# Reviewing a minibinder for a Verrucomicrobiota ATP-binding protein

The target was an ATP-binding protein from Verrucomicrobiota, possibly a single domain of it: MKRTKKKIEFSSHTGNLALMRNYVRAFLERFPFSERQRTLMVLGVDEACTNIIRYAYRLRDDQLISLSLEGGNDCVCLRLRDYGQQAGPNSMKSRPADLIKPGGLGLHLIRNAFDQVDYVLRSRGTELVLTKNLE

The starting binder had 69 residues: QFFFDYVIERLIDFDDADAAFLVVFIFEQFSEAEAEELLEILSSNAGNPKYKKVEKIFEKEYEKYKREQ

In silico complex, binder last:
Amino acid sequence: MKRTKKKIEFSSHTGNLALMRNYVRAFLERFPFSERQRTLMVLGVDEACTNIIRYAYRLRDDQLISLSLEGGNDCVCLRLRDYGQQAGPNSMKSRPADLIKPGGLGLHLIRNAFDQVDYVLRSRGTELVLTKNLE
Amino acid sequence: QFFFDYVIERLIDFDDADAAFLVVFIFEQFSEAEAEELLEILSSNAGNPKYKKVEKIFEKEYEKYKREQ
Repeated sequence: MKRTKKKIEFSSHTGNLALMRNYVRAFLERFPFSERQRTLMVLGVDEACTNIIRYAYRLRDDQLISLSLEGGNDCVCLRLRDYGQQAGPNSMKSRPADLIKPGGLGLHLIRNAFDQVDYVLRSRGTELVLTKNLE
Repeated sequence: QFFFDYVIERLIDFDDADAAFLVVFIFEQFSEAEAEELLEILSSNAGNPKYKKVEKIFEKEYEKYKREQ
């Protein structure tokens, strides 16, 4: 099976999110995911981007977001990179009380969508690695 | 409170299919009482066009969800 690899870069302007969602959805249509699985992944990435804009970039709209999409025989891997303020460890965990706060719903979406969620702290910013197994 | 403004902002940005999906996902995560509170907030702000679109999607999916219980 051929590996598929795509990458997009866009500014932290919320106006880019619809285009990002369409790009991710088109990529995921290449794989045997259900419509529910695809939509969860698309919305999960949308929430991850929204969290970067609000918390890493403090609503600045001129900062870089990079999204790479890789698919192979066993899984799909999405990597979302920012260069902003890093989140604390507790903000990475989903809790019932966190559904009430901004970003809490997003963590539930991401955890329902992906089999593995890893936050990689860099010297500047963060790389979010999202893995969905193909079976 | 900021949670509801956040949810409404995302729903406004989504197309109808994605918005409906998020609404159903919310019902799966929230109690019926919490879902009714969200609907009451939307109804109270129905004069705002942004809320009107979101309210219609919410009402449609909530009635469907209740029938299927």

The site was mostly helical. On the target, Leu40, Leu43, Leu105 and Leu109 formed a hydrophobic surface beside a loop carrying Leu99, Ile100 and Lys101. Charged and polar target residues included Arg21, Arg25, Glu35, Arg36, Asp46, Glu47, Thr50 and Arg54. The binder met this site with its first two helices and the loop between them.

All structures and binding effects described here were predicted by computation, and none was measured. Each candidate was compared with the parent sequence, meaning the best design up to that point.

## The first helix and the ends of the second

Phe3Met + Tyr6His greatly improved predicted binding. In the binder's first helix, Phe3 had rested on target Leu99, whereas the flexible methionine reached Lys101. Tyr6 had hydrogen-bonded to target Glu47 while lying against Thr50 and Arg54. His6 kept those contacts and added a hydrogen bond to Arg54, and binder Phe2 also settled against that arginine. A compact ring able to both donate and accept hydrogen bonds plausibly suited this mixed-charge patch, though the credit could not be divided between the swaps. Both entered the parent sequence.

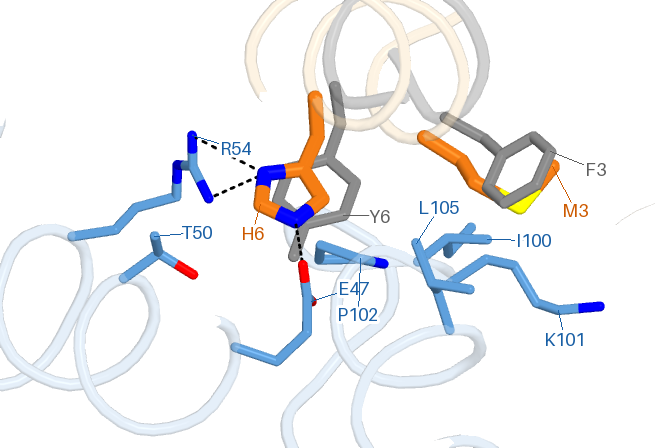
Tyr6His and Phe3Met near target Glu47, Thr50, Arg54 and Lys101, with old side chains in gray, new ones in orange and target residues in blue. Here and below, any dashes link polar atoms that lie close in one sampled model; the text goes by what most predictions agree on, which may be fewer bonds.

Phe2Pro + Ala17Lys + Gln29Leu was superior by the score. On the binder's second helix, Lys17 formed a salt bridge to target Glu35 where alanine had made no lasting contact. Leu29 gave up the glutamine's hydrogen bond to target His108, but stayed against that ring and reached Leu99. These gains apparently outweighed the losses: Pro2 only grazed target Pro102, where Phe2 had engaged both it and Arg54, and binder Glu28 lost its salt bridge to target Arg36. All three swaps were carried forward.

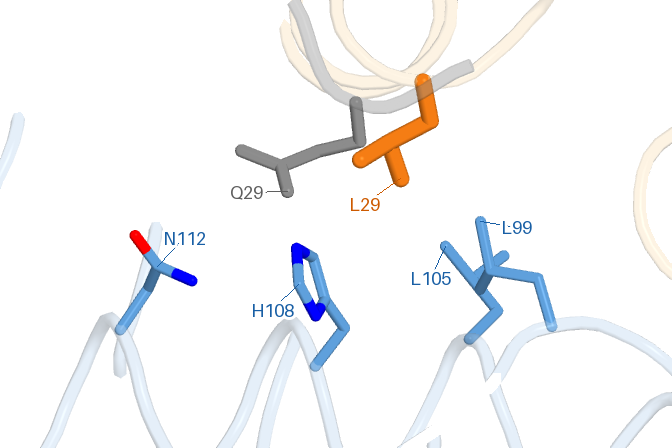
Gln29Leu beside target Leu99, Leu105, His108 and Asn112.

## Around the binder's connecting loop

Val7Tyr + Asp13Gln + Lys17Asn was predicted to be very damaging. Binder Tyr7 made fuller contact with target Leu105 than valine had, and hydrogen-bonded to the backbone of Leu105 and Gly106. However, binder Asp13 had held target Arg21 through a salt bridge and a backbone hydrogen bond, and glutamine scarcely reached it. Asn17 also dropped the bridge to target Glu35. Losing these charge pairs probably cost more than the tyrosine supplied, and the parent sequence stood.

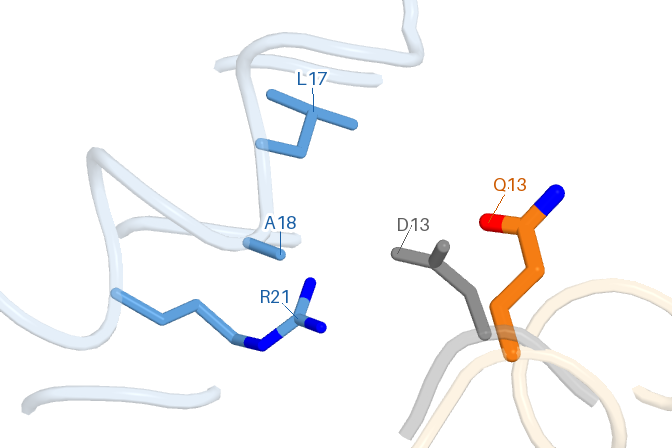
Asp13Gln near target Leu17, Ala18 and Arg21.

For Phe14Tyr + Asp18Ser, the predicted effect was strongly negative, and the binder could not be placed reliably. In the parent sequence, loop residue Phe14 lay against target Arg21, Leu43 and Asp46, while binder Asp18 paired with target Arg25 and touched Leu43. A hydroxyl might have crowded the ring's position, and serine lacked the charge for that pairing, but neither explanation could be checked. Both swaps were dropped.

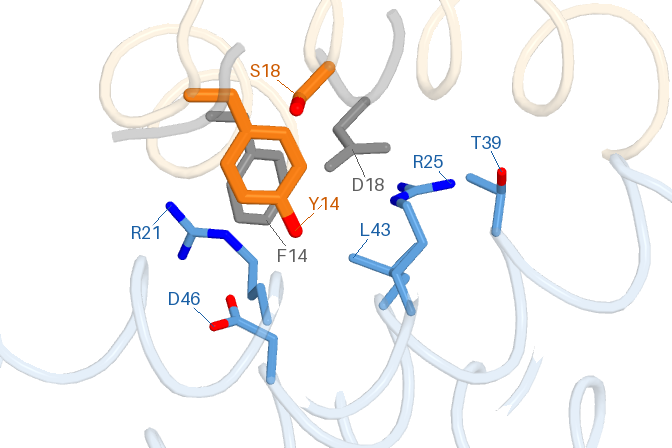
Phe14Tyr and Asp18Ser near target Arg21, Arg25, Leu43 and Asp46.

## The leucine surface and its charged rim

Phe21Val + Leu22Tyr was predicted to be advantageous. Both positions lay in the binder's second helix. Val21 kept the phenylalanine's contacts with target Thr39, Leu40 and Leu43 and let go of Arg36. Leu22 had only brushed target Leu43, Leu105 and Leu109, whereas Tyr22 lay against Leu43, Leu109 and Glu47 and hydrogen-bonded to the glutamate. A ring with a polar tip seemed well matched to this border between hydrophobic and charged surface. Binder His6 lost its packing against target Glu47, and binder Phe25 its contact with target Leu105. The pair joined the parent sequence.

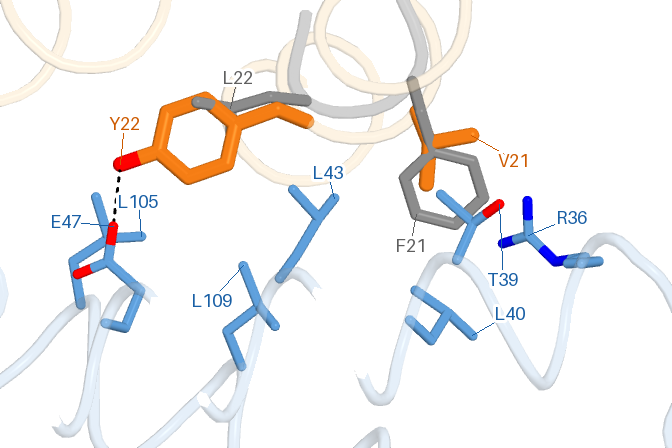
Phe21Val and Leu22Tyr against target Thr39, Leu40, Leu43, Glu47 and Leu109.

Arg10His + Tyr22Gln was far inferior by the score, gave no trustworthy binding geometry and was set aside. Arg10, in the binder's first helix, had formed a salt bridge with target Asp46 and leaned on Thr50, despite the like charge of target Arg21 nearby. The shorter, mostly neutral histidine was unlikely to reproduce that bridge, and glutamine offered no ring for the target's leucines.

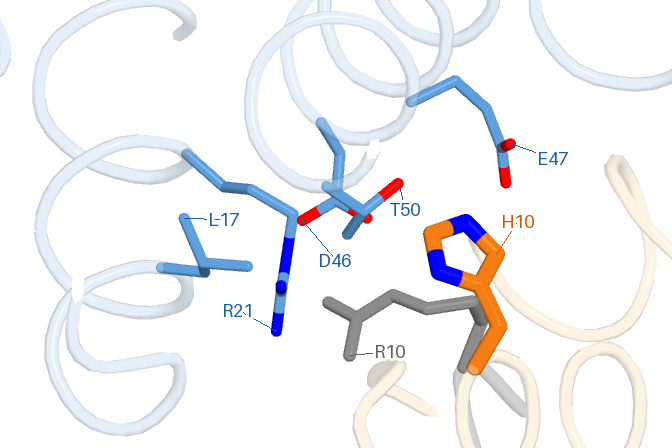
Arg10His near target Arg21, Asp46, Glu47 and Thr50, with the variant laid onto the earlier design's pose.

Asp13Lys + Asp15Gly sharply reduced predicted binding. The charge reversal at binder position 13 removed the bonds to target Arg21, leaving only glancing contact with it, Thr14 and Leu17. In the binder's loop, Gly15 lost the aspartate's faint contact with target Arg25. Binder Arg10 gained bonds to target Glu47 and Thr50, but these apparently did not compensate. Neither swap was kept.

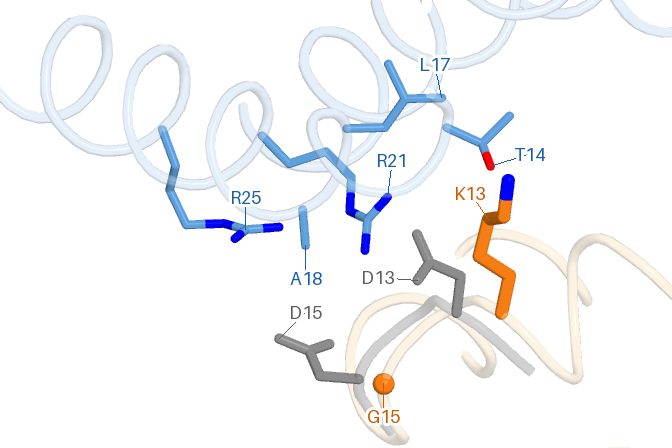
Asp13Lys and Asp15Gly near target Thr14, Leu17, Arg21 and Arg25.

Phe14Leu + Asp18Asn + Ile26Val was expected to hurt binding, and was not adopted. Each swap thinned an existing interaction. Binder Leu14 retained target Arg21 and Leu43 but not Asp46, Asn18 offered target Arg25 a hydrogen bond in place of a salt bridge, and Val26 hardly reached target Leu105. Several small losses may have added up.

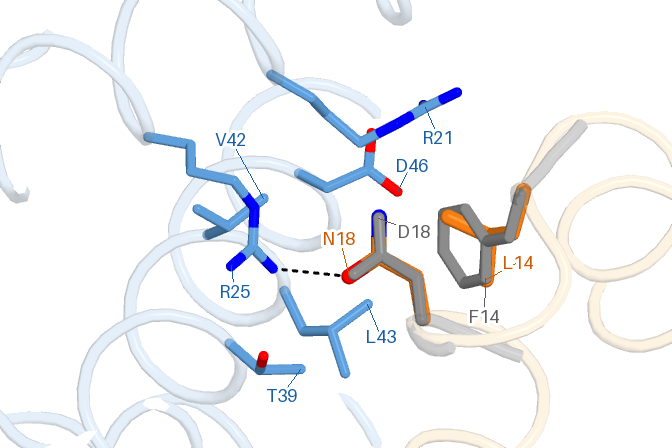
Asp18Asn and Phe14Leu near target Arg21, Arg25, Leu43 and Asp46.

With Arg10His + Lys17Arg + Asp18Pro, predicted binding was much reduced, and no dependable complex emerged. The original binder residues had formed salt bridges with target Asp46, Glu35 and Arg25, respectively. Only Arg17 preserved the charge, and proline might also have disturbed the start of the second helix. The parent sequence was retained.

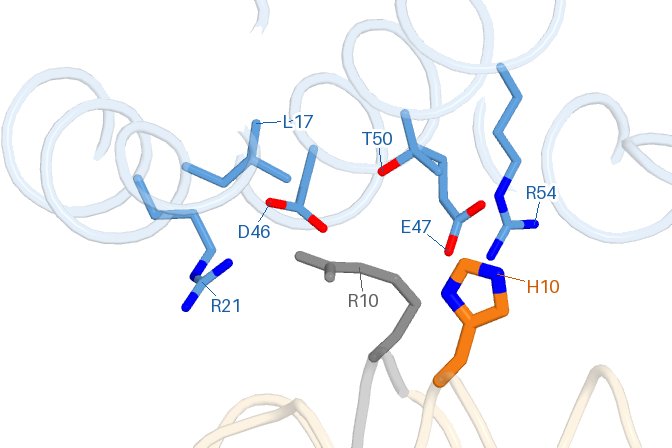
Arg10His near target Arg21, Asp46, Glu47 and Thr50.

## From the target's loop to its arginines

Met3Ile + Arg10Met + Phe14Ile had a large negative predicted effect. Binder Met3 by now rested on target Ile100 and Leu105, and isoleucine extended that contact to Lys101 and Pro102. Met10, however, lay against target Asp46 and Glu47 with no charge to offer them, and Ile14 no longer reached Asp46. Binder Asp18 and Val21 also slipped off target Leu43. Broader contact at the target's loop seemed a poor exchange for these losses, and the candidate was discarded.

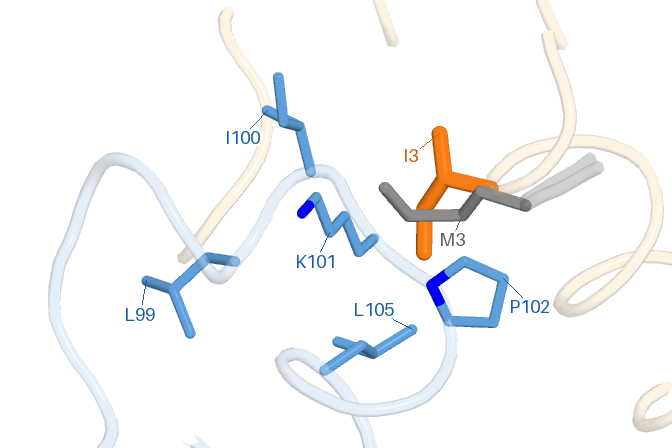
Met3Ile beside target Ile100, Lys101, Pro102 and Leu105.

Asp18Glu + Tyr22Asn was expected to hurt considerably. Binder Glu18 kept the aspartate's partners and added a salt bridge to target Arg21. Asn22, in contrast, lost the hydrogen bond to target Glu47 and only skimmed Leu43 and Leu109. The missing tyrosine was the likelier cause, although the glutamate was not tested alone. Neither went forward.

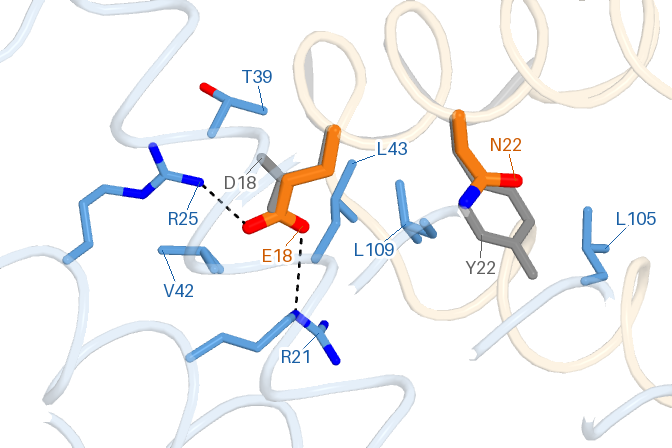
Asp18Glu and Tyr22Asn near target Arg21, Arg25, Leu43 and Leu109.

Glu9Asp + Asp13Lys + Tyr22Ser was much inferior by the score and left the binder's placement uncertain. Binder Glu9 had been marginal, just reaching target Thr14 and Arg54. The other swaps looked more consequential, putting a positive charge where target Arg21 had found an acid and removing the ring from target Leu43 and Leu109. The parent sequence stayed unchanged.

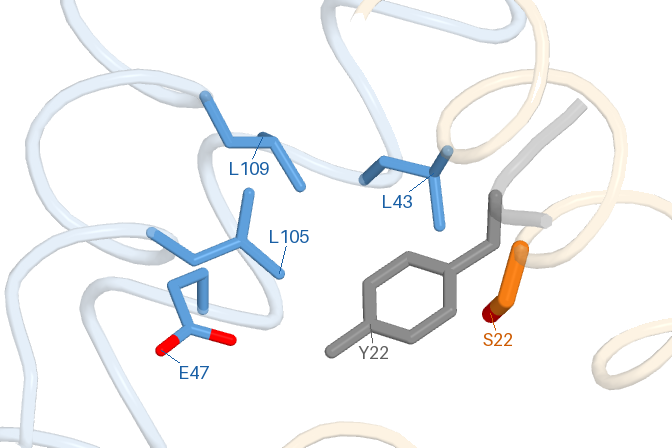
Tyr22Ser near target Leu43, Glu47, Leu105 and Leu109.

## The polar face and the second helix

His6Val + Glu9Gln was predicted to be highly damaging, and was rejected. Binder Val6 retained contact with target Pro102 but lost Thr50 and the histidine's hydrogen bonds to Glu47 and Arg54. Gln9 found no stable partner. Binder Arg10 gained bonds to target Glu47 and Thr50, while Asp13 lost its salt bridge to target Arg21, suggesting that the first helix had shifted.

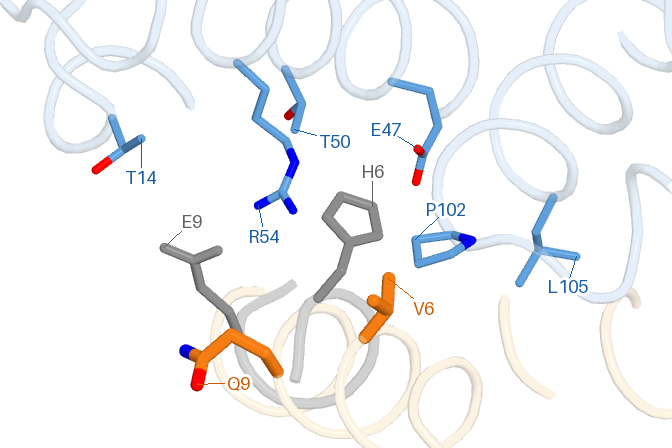
His6Val and Glu9Gln near target Thr14, Glu47, Thr50, Arg54 and Pro102.

Predicted binding fell steeply with Glu9Val + Asp13Leu + Val21Thr. Binder Val9 made no persistent contact, Leu13 gave up the bonds to target Arg21, and the more polar Thr21 kept target Thr39 and Leu40 but lost Leu43. Salt bridges appeared from binder Arg10 to target Glu47 and from binder Glu28 to target Arg36, seemingly without making up the difference. The swaps were left behind.

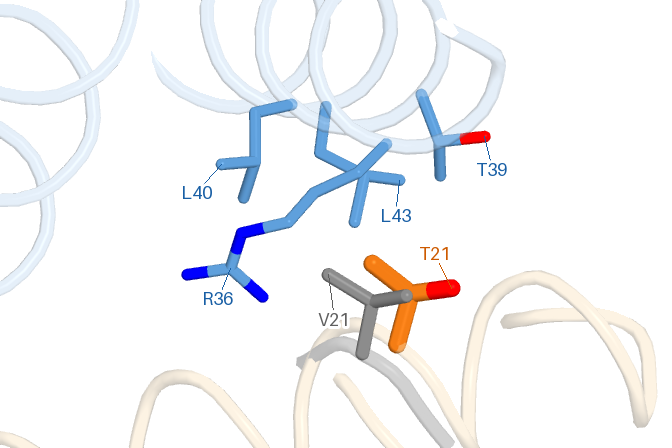
Val21Thr near target Arg36, Thr39, Leu40 and Leu43.

Asp18Phe + Leu29Phe was inferior by the score. Binder Phe18 traded the salt bridge to target Arg25 for contact with Thr39 and Val42, and stayed on Leu43, which binder Tyr22 lost. Phe29 lay against target Gly104 and Leu105 but left Leu99 and His108. The larger rings appeared to displace useful contacts, and neither was retained.

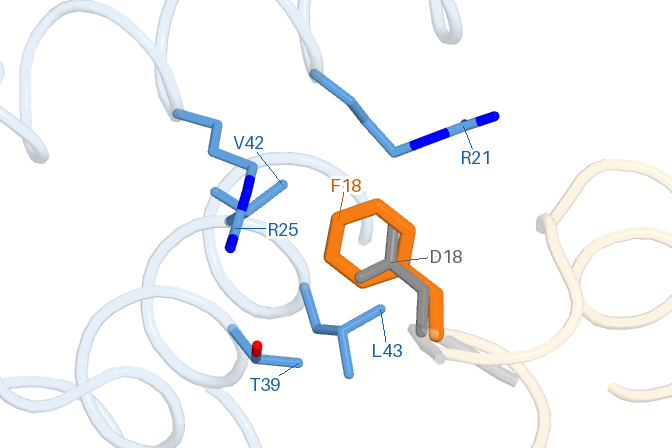
Asp18Phe near target Arg25, Thr39, Val42 and Leu43.

The predicted effect of Glu9Asp + Asp13Asn was strongly negative. Binder Asn13 kept the backbone hydrogen bond to target Arg21 but not the salt bridge. Binder Asp18 picked up that arginine, and Asp9 paired with target Arg54. Meanwhile binder Met3 lost target Ile100, and His6 lost target Thr50 and Pro102. The new charge pairs may have come at the cost of the first helix's fit. The parent sequence remained in place.

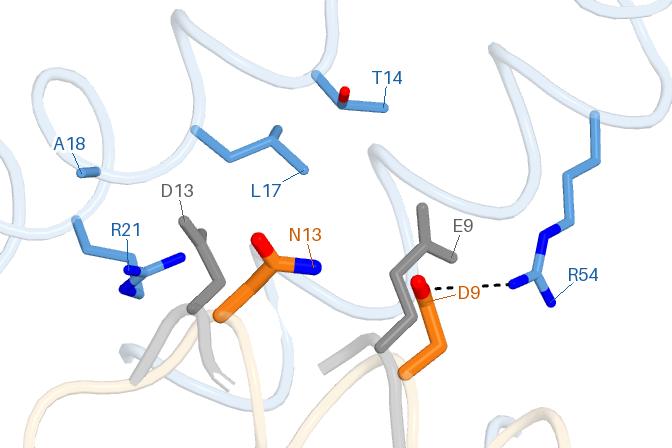
Asp13Asn and Glu9Asp near target Thr14, Arg21 and Arg54.

Glu9Gly + Arg10Gln greatly reduced predicted binding and was not carried forward. Binder Gln10 hydrogen-bonded to target Asp46 and Glu47 but could not supply the arginine's salt bridge. Gly9 had no steady partner and may have loosened the helix. Packing was also lost between binder His6, Tyr22 and Phe25 and target Thr50, Glu47 and Leu40, respectively.

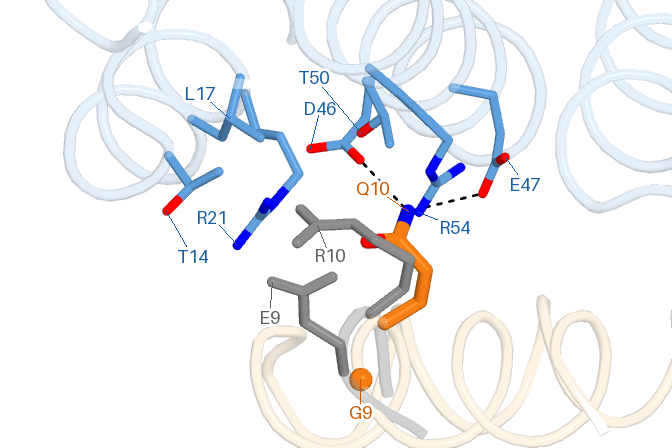
Arg10Gln and Glu9Gly near target Asp46, Glu47, Thr50 and Arg54.

## What the target asked of a binder

The best design combined Phe2Pro + Phe3Met + Tyr6His + Ala17Lys + Phe21Val + Leu22Tyr + Gln29Leu. It was far superior to the start by the score, and its interface was modelled with confidence.

Its sequence was: QPMFDHVIERLIDFDDKDAAVYVVFIFELFSEAEAEELLEILSSNAGNPKYKKVEKIFEKEYEKYKREQ

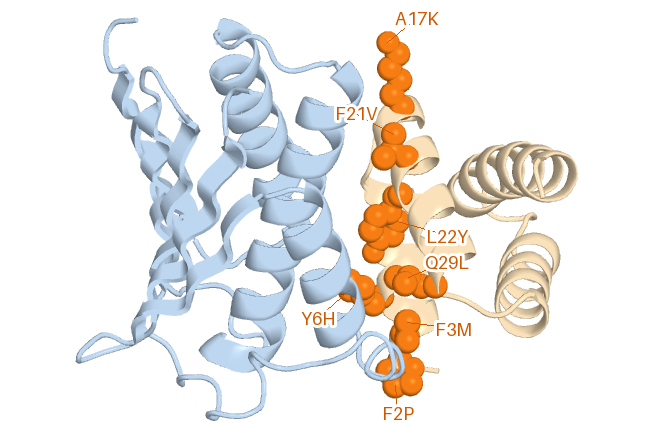
The whole final complex, with the target in pale blue, the binder in pale orange and side chains that differ from the start as orange spheres.

Every candidate changed several residues, so preferences at single positions remained inferences. The predictions favored a largely hydrophobic face on the binder's second helix: Val21 against target Thr39, Leu40 and Leu43, Phe25 against target Leu40, His108, Leu109 and Asn112, and Ile26 and Leu29 against target Leu105. Binder Tyr22 linked the target's leucines to Glu47 with its ring and hydroxyl. On either side of the first helix's polar residues, binder Met3 covered target Ile100 and Leu105, and Phe14 covered target Arg21, Leu43 and Asp46.

Around that core, the predictions favored complementary polar groups: binder His6 for target Glu47 and Arg54, bases at binder positions 10 and 17 for target Asp46 and Glu35, and acids at binder positions 13 and 18 for target Arg21 and Arg25. They disfavored every candidate that replaced binder Arg10, Asp13, Phe14 or Asp18, or put a small polar residue at position 22. New contacts elsewhere did not rescue the predicted binding of any of those candidates.